Client: How does a small helical binder cover a greasy helix and, beside it, strands and loops where nonpolar side chains mix with charged ones? My target is the Tat pathway signal sequence domain protein from Sphingobacterium spiritivorum.

Target: MKNNSMRRSILKGILILTSGILLVSCQSSGRSESTKDSITNADSNPVPVTYSYQNNGDTIVLQLTNLEGKVTGELAYQIKEKDRNTGSIEGVLTDSLLLADYTFQSEGTTSVRQVAFKFKGDTVIEGYGDIEERDGKMVFKEPEKLHFIAEMPLVKK

Starting minibinder: DEEEELEEIISKYEELRKKESKNASAFYELYSRMKKRAESSELFRKFFNIFKMDFLTFIRIAQMQ

Folding the sequences together gives this model.
Amino acid sequence: MKNNSMRRSILKGILILTSGILLVSCQSSGRSESTKDSITNADSNPVPVTYSYQNNGDTIVLQLTNLEGKVTGELAYQIKEKDRNTGSIEGVLTDSLLLADYTFQSEGTTSVRQVAFKFKGDTVIEGYGDIEERDGKMVFKEPEKLHFIAEMPLVKK
Amino acid sequence: DEEEELEEIISKYEELRKKESKNASAFYELYSRMKKRAESSELFRKFFNIFKMDFLTFIRIAQMQ
């Protein structure tokens, strides 16, 4: 009885969760040192730096240019069967934390939300937290309490 | 009871997923509970190893909306 109840419960959980997700294989490239190509190095004539995440068909691409601490760029998400989000980034990089406005299109609608990225060598970790609407833009309620989840890194290309 | 706790977490996760919740923190809390329990429970560890990336992906989906 106990094994049958546990098997039915776990089977329900597996069935429910798999309706939105395939099996996951995480691969990351080996680390290679490049101190001059980091977005954290401000420059008067910078070259864009690209970071990407790929996992089981999901992709995120972040391309940034840092000009004297002012960061601009492009950000695109393609996650599961959700519509692709694409758009532009504009923000400020301070102490390896980029806090930026992301102006994006999804399902034919243009929106603006705040995004946060923490830079660590050749990797970038997105910050997550509670949001609120302010003046038609979604912003973090408490940007000092963001969660940065290292298991979903964007890696420099 | 570990089995009841696991079912509770799965149920809360599915509720958030079905309503397409934009509350990334709620998904993160469930992920965090699973991760912590996996440190001391074989049942949670096996489930977490299979579904870790699912939890993380829905945190991202909630935030990107």

Consultant: It has to bury nonpolar surface without leaving polar groups short of partners. The structures and binding effects here may be plausible, but all are computed, not measured.

Client: What does Tyr28Ser + Arg60Leu + Met64His do to the binder?

Consultant: Predicted affinity decreases, and the pose shifts. Ser28 trades packing on target His147 and Ile149 for a hydrogen bond to Tyr128. Leu60 loses arginine's hydrogen bonds and its salt bridge to target Glu126. New hydrogen bonds from His64 apparently cannot compensate.

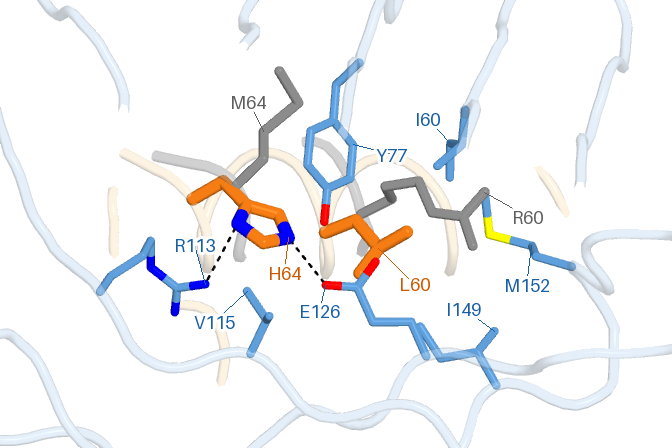
Arg60Leu and Met64His near target Tyr77, Arg113 and Glu126, with old side chains gray, new ones orange and target residues blue. The close-ups each come from a single predicted structure, whose polar contacts are dashed; only those that persist from model to model count as bonds in the text.

Client: Back on the starting design, what about Phe47Tyr + Met53Gln + Ile61Gly?

Consultant: The predicted effect is negative. Glycine has no side chain to replace Ile61 against target Ile79, Lys80 and Lys82, a likely cost. The binder shifts, and position 47 moves from target Leu17 to Ile14.

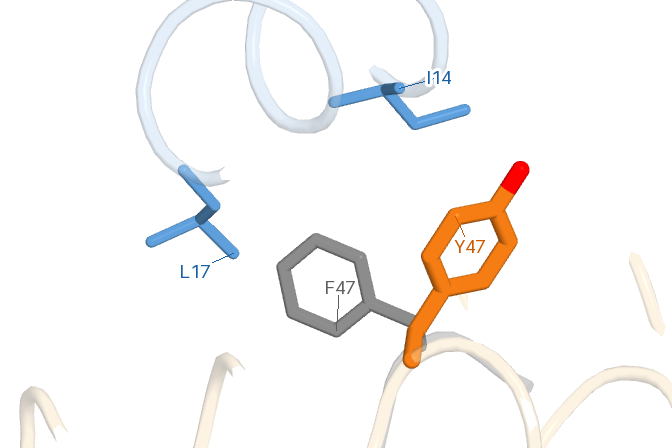
Phe47Tyr near target Ile14 and Leu17.

Client: And Asp54Pro + Phe58Ile + Arg60Asp?

Consultant: Predicted binding is greatly reduced, with no reliable pose. Proline may disrupt the binder's third helix, and Asp60 would put a negative charge where arginine pairs with target Glu126.

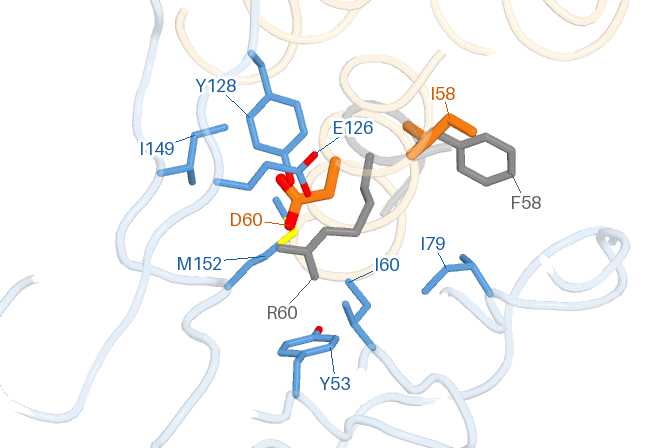
Arg60Asp and Phe58Ile laid onto the earlier pose, with target Glu126 and Tyr128.

Client: How does Tyr13Trp + Glu14Asn + Ile59Leu fare?

Consultant: Predicted affinity falls. In a shifted pose, positions 13 and 14 let go of target Leu17 and Ile16, while Leu59 loses isoleucine's packing against target Tyr128 and Ile149.

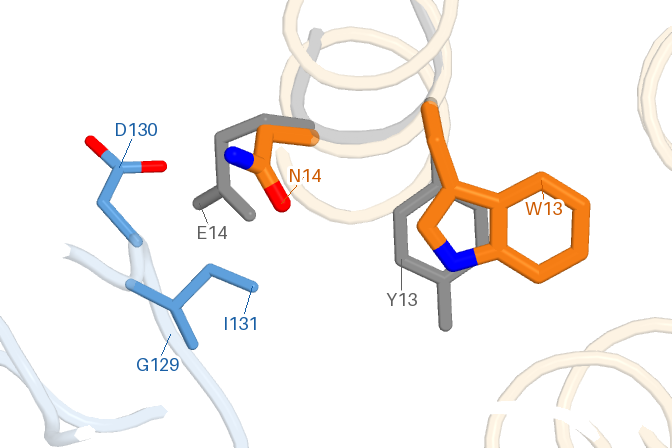
Glu14Asn and Tyr13Trp with target Asp130 and Ile131, the old binder laid onto the new pose.

Client: What about Asn23Glu + Phe47Ser + Asp54Pro?

Consultant: The predicted effect is strongly negative. Without a trustworthy pose I can only infer why: serine is too small to replace Phe47 against target Leu17, and proline again threatens the helix.

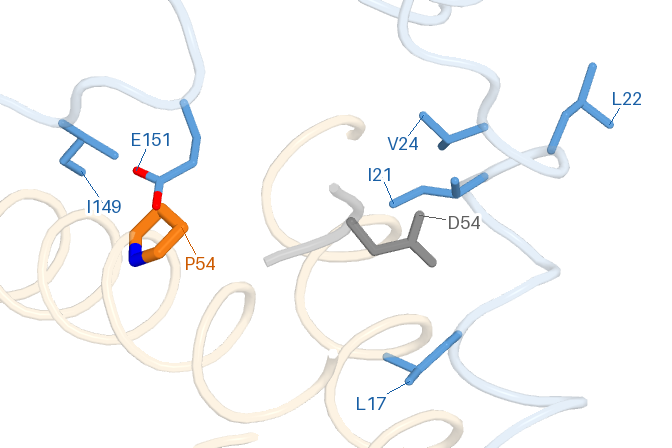
Asp54Pro laid onto the earlier pose, near target Leu17 and Ile21.

Client: Glu7Ala + Tyr28Gln + Leu56Ile?

Consultant: Predicted affinity drops sharply, and the binder's placement is uncertain. In the running best, Glu7 hydrogen-bonds to target Ser9, and Tyr28 and Leu56 both rest on target Ile149, so separate patches may weaken together.

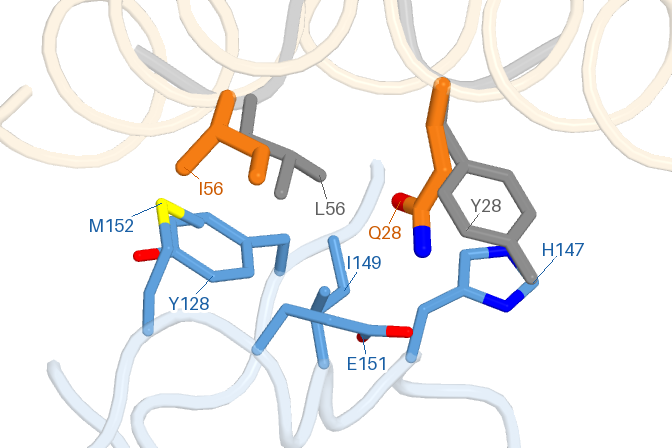
Leu56Ile and Tyr28Gln laid onto the earlier pose, near target His147, Ile149 and Met152.

Client: What happens with Tyr13Phe + Glu14Gln + Phe51Tyr?

Consultant: Predicted binding is reduced. Phe51 lies against target Ile14, Leu17 and Thr18, but Tyr51 keeps only Thr18, perhaps because a hydroxyl suits that greasy surface poorly. Positions 13 and 14 also lose their packing.

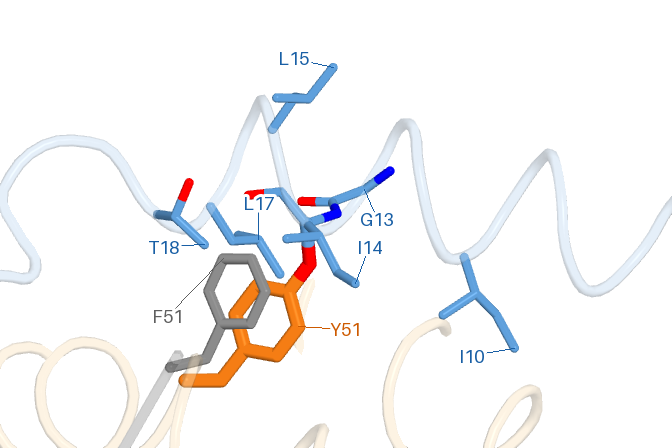
Phe51Tyr near target Ile14, Leu17 and Thr18.

Client: And Glu20Pro + Phe47Leu + Met53His?

Consultant: Predicted affinity decreases. His53 gains a hydrogen bond to target Asn55, but Pro20 cannot keep the salt bridge to target Lys82, and Leu47 only grazes the target helix. Binder Arg60 loses its salt bridge too.

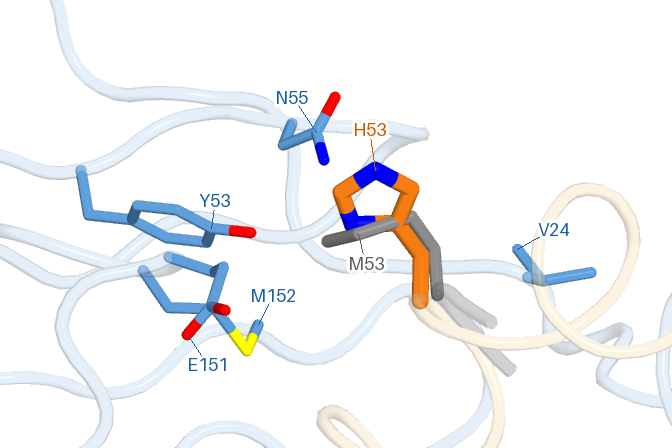
Met53His near target Tyr53 and Asn55.

Client: Leu6Phe + Tyr13Ile + Glu14Arg?

Consultant: Predicted binding is essentially unchanged, so the mutant is not kept. Phe6 gains packing on target Ser9 and Gly13, while Ile13 nearly loses target Leu17, and these may cancel. Arg14 still reaches target Ile16.

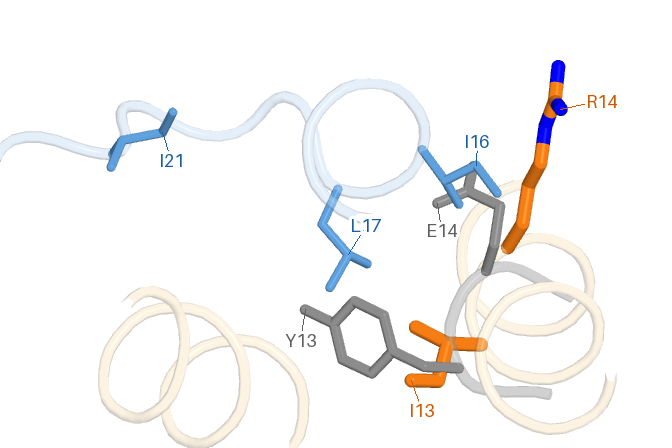
Glu14Arg and Tyr13Ile near target Ile16 and Leu17.

Client: How about Tyr13Phe + Met53Lys + Met64Gln?

Consultant: This mutant has a negative predicted effect. Met64 nestles against target Tyr77, Ile79 and Asn85, whereas the more polar glutamine keeps only Tyr77. The pose shifts, and Phe13 makes no lasting contact.

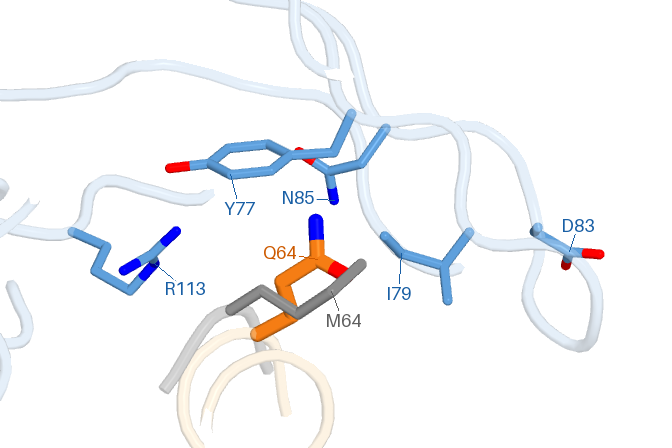
Met64Gln near target Tyr77, Ile79 and Asn85.

Client: Lys35Tyr + Arg60Met + Ile61Gln?

Consultant: Predicted affinity decreases greatly, and no dependable pose emerges. The mutations remove the positive charges that pair with target Glu151 and Glu126 and make a nonpolar packing residue polar. Any of these could contribute.

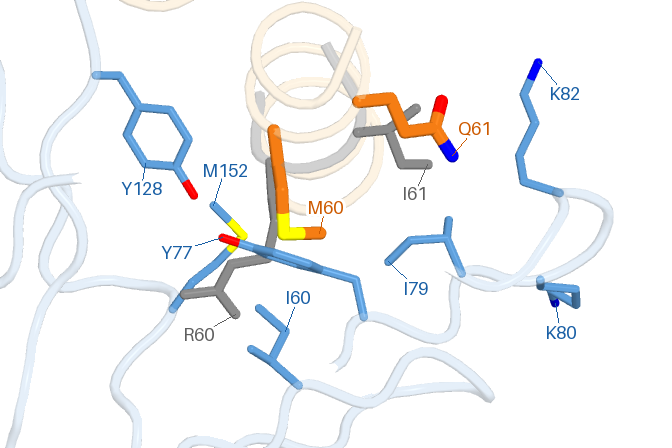
Arg60Met and Ile61Gln with target Ile79, Lys82 and Tyr128.

Client: What does Tyr31Lys + Phe47Leu + Asp54Thr do?

Consultant: Predicted binding is much reduced. Originally Phe47 and Asp54 touch target Leu17 and Ile21, but the mutant cannot be placed reliably, so contacts do not explain the size of the loss.

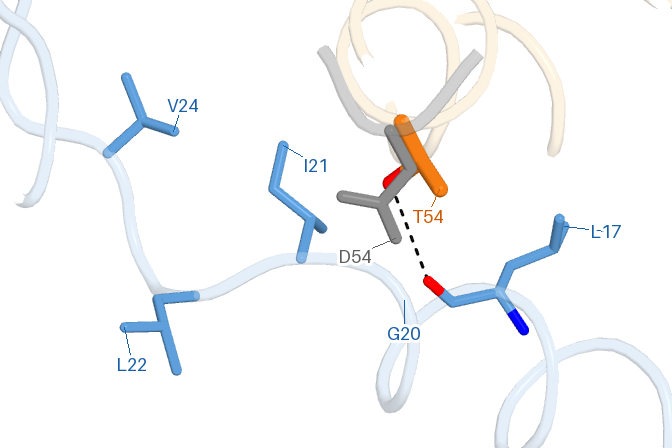
Asp54Thr with target Leu17 and Ile21.

Client: And Tyr13Phe + Ser25Asn + Ser40Thr?

Consultant: The predicted effect is about neutral, and the starting design remains the running best. Phe13 keeps target Leu17 here. Asn25 preserves the hydrogen bond to target Asp130 and adds contact with Gly129, while position 40 stays off the interface.

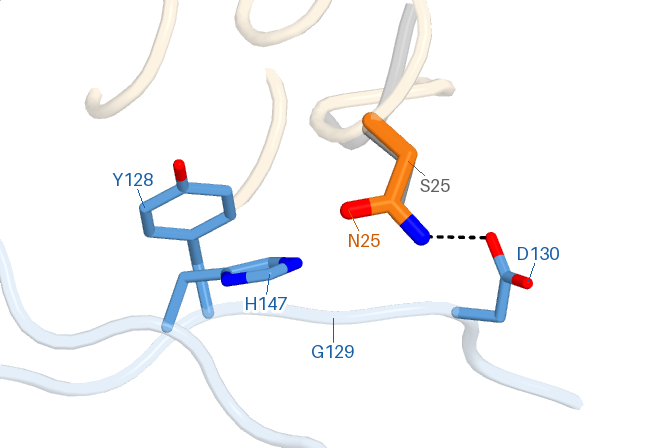
Ser25Asn near target Gly129 and Asp130.

Client: Glu3Tyr + Ile10Gln + Tyr28Asn?

Consultant: Predicted affinity falls steeply, leaving no credible pose. Ile10 normally covers target Gly13, a spot that may disfavor polar glutamine, and asparagine probably cannot replace the Tyr28 ring against target His147 and Ile149.

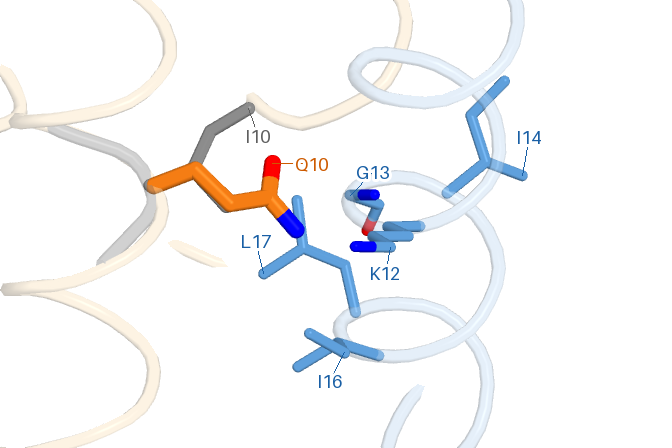
Ile10Gln laid onto the earlier pose, near target Gly13 and Ile14.

Client: What about Glu3Arg + Asp54Asn + Thr57Ile?

Consultant: Predicted binding is reduced. Ile57 exchanges target Lys80 for Asp58, Ile79 and Met152, but positions 3 and 54 lose target Met6 and Ile21. Binder Gln63 also loses its backbone hydrogen bond to target Arg113.

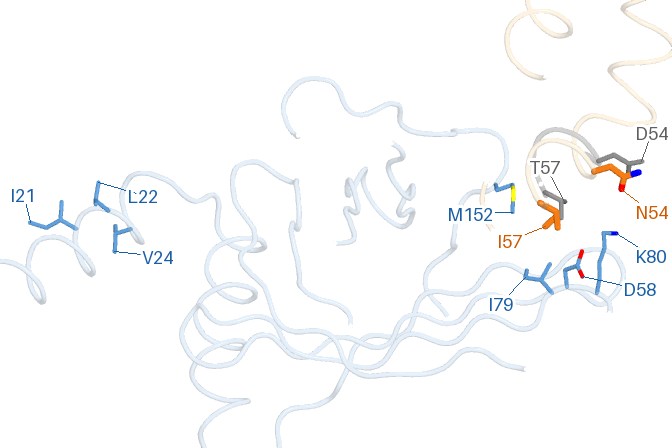
Thr57Ile and Asp54Asn near target Ile21, Asp58 and Ile79.

Client: And Ala24Val + Ser25Asn + Met53Glu?

Consultant: Predicted affinity increases, making this the running best. Unlike alanine, Val24 rests on target Tyr128 and Gly129, and its backbone hydrogen-bonds to Asp130. Asn25 bonds to target Asp130 and His147, and Glu53 to target Asn55. These gains seem to outweigh the lost packing of binder Tyr13 and salt bridges of Glu20 and Arg60. Ser25Asn also appears in a neutral mutant, so it may not suffice alone.

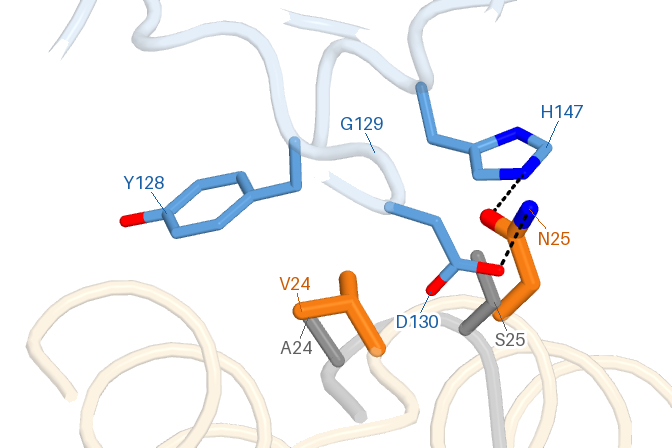
Ser25Asn and Ala24Val near target Tyr128, Gly129, Asp130 and His147.

Client: On that background, what does Lys22Tyr + Leu56Trp + Arg60Met do?

Consultant: The predicted effect is negative. Tyr22 gains target Ile131 and Trp56 adds target Glu151, while Met60 loses target Tyr53 and binder Met64 slips off target Ile79. These mixed changes do not clearly explain the result.

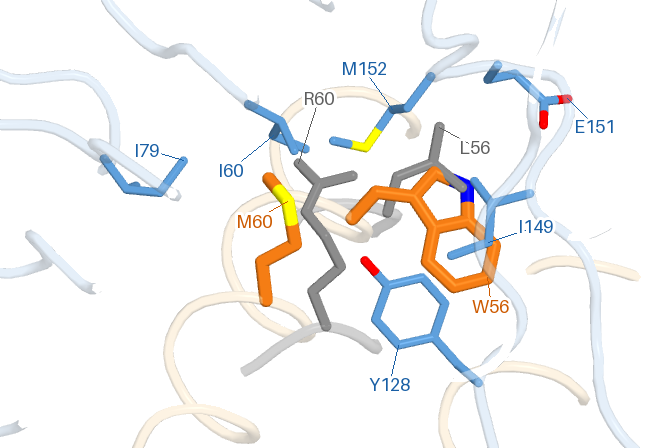
Arg60Met and Leu56Trp near target Tyr128, Glu151 and Met152, the old binder laid onto the new pose.

Client: Asn23Ser + Phe48Tyr + Ile50Val?

Consultant: Predicted binding is improved, and all three mutations carry forward. Ser23 hydrogen-bonds to target Asp130, which asparagine only brushes. Tyr48 scarcely reaches target Glu151 and Val50 has no stable contact, so the new bond is a plausible cause, though it is not isolated.

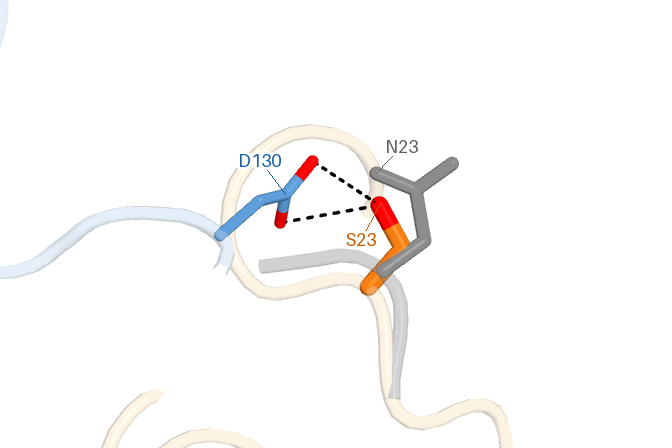
Asn23Ser beside target Asp130.

Client: What about Phe51Leu + Leu56His + Ile61Leu?

Consultant: Predicted affinity increases, and this becomes the running best. Phe51 has no persistent contact in the preceding design, whereas Leu51 meets target Leu17. His56 keeps target Met152 and adds Glu151, and Leu61 preserves packing on target Ile79 and Lys82. Binder Tyr31, Phe47 and Arg60 also gain contacts, suggesting a better overall fit.

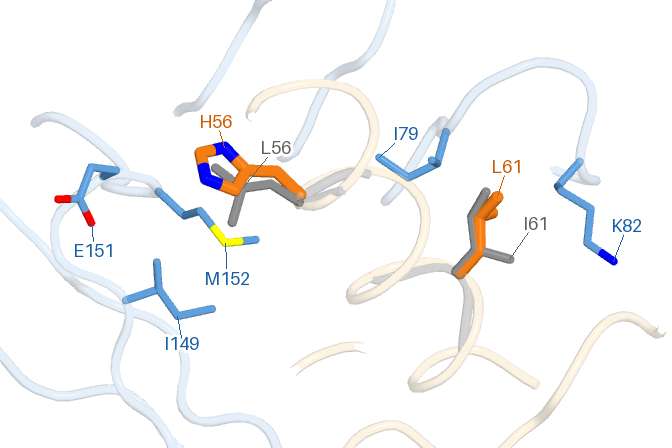
Leu56His and Ile61Leu near target Ile79, Lys82, Glu151 and Met152, the old binder laid onto the new pose.

Client: Which design is best overall?

Consultant: That last one, with predicted binding far better than the start and a confidently modelled interface. It carries Asn23Ser + Ala24Val + Ser25Asn + Phe48Tyr + Ile50Val + Phe51Leu + Met53Glu + Leu56His + Ile61Leu.

Final design: DEEEELEEIISKYEELRKKESKSVNAFYELYSRMKKRAESSELFRKFYNVLKEDFHTFIRLAQMQ

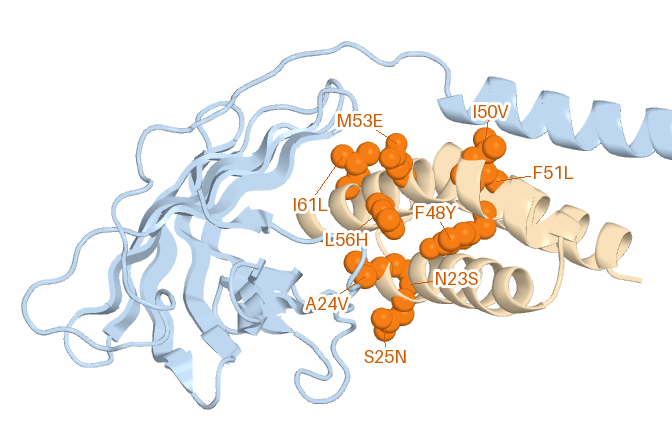
The final complex, with the target pale blue, the binder pale orange and side chains that differ from the start as orange spheres.

Client: So what does this target want from a binder?

Consultant: Because the mutations come in groups, preferences at single positions are inferences. Along the target's greasy helix, around Ile10, Ile14 and Leu17, the predictions favor nonpolar cover from binder Leu6, Phe47, Val50 and Leu51. At the target's Tyr128 to Asp130 loop, they favor a compact hydrophobe, Val24, beside a hydrogen-bonding Asn25. Ser23 may help, although its bond is not a steady feature of the final model.

Across the remaining surface, they favor aromatic Tyr28 on target His147 and Ile149, long Arg60 against target Tyr128 and Met152, and nonpolar Leu61 and Met64 around target Ile79. Arg60 ends up without its salt bridge, so its reach may matter as much as its charge. Polar partners complete the interface, with Lys35 and His56 at target Glu151 and Glu53 at target Asn55.

The predictions disfavor every mutant that replaces binder Tyr28, Phe47, Asp54, Arg60 or Met64. They also argue against proline within the third helix, glycine or glutamine at position 61, and giving up established packing at positions 28 and 64 for new hydrogen bonds.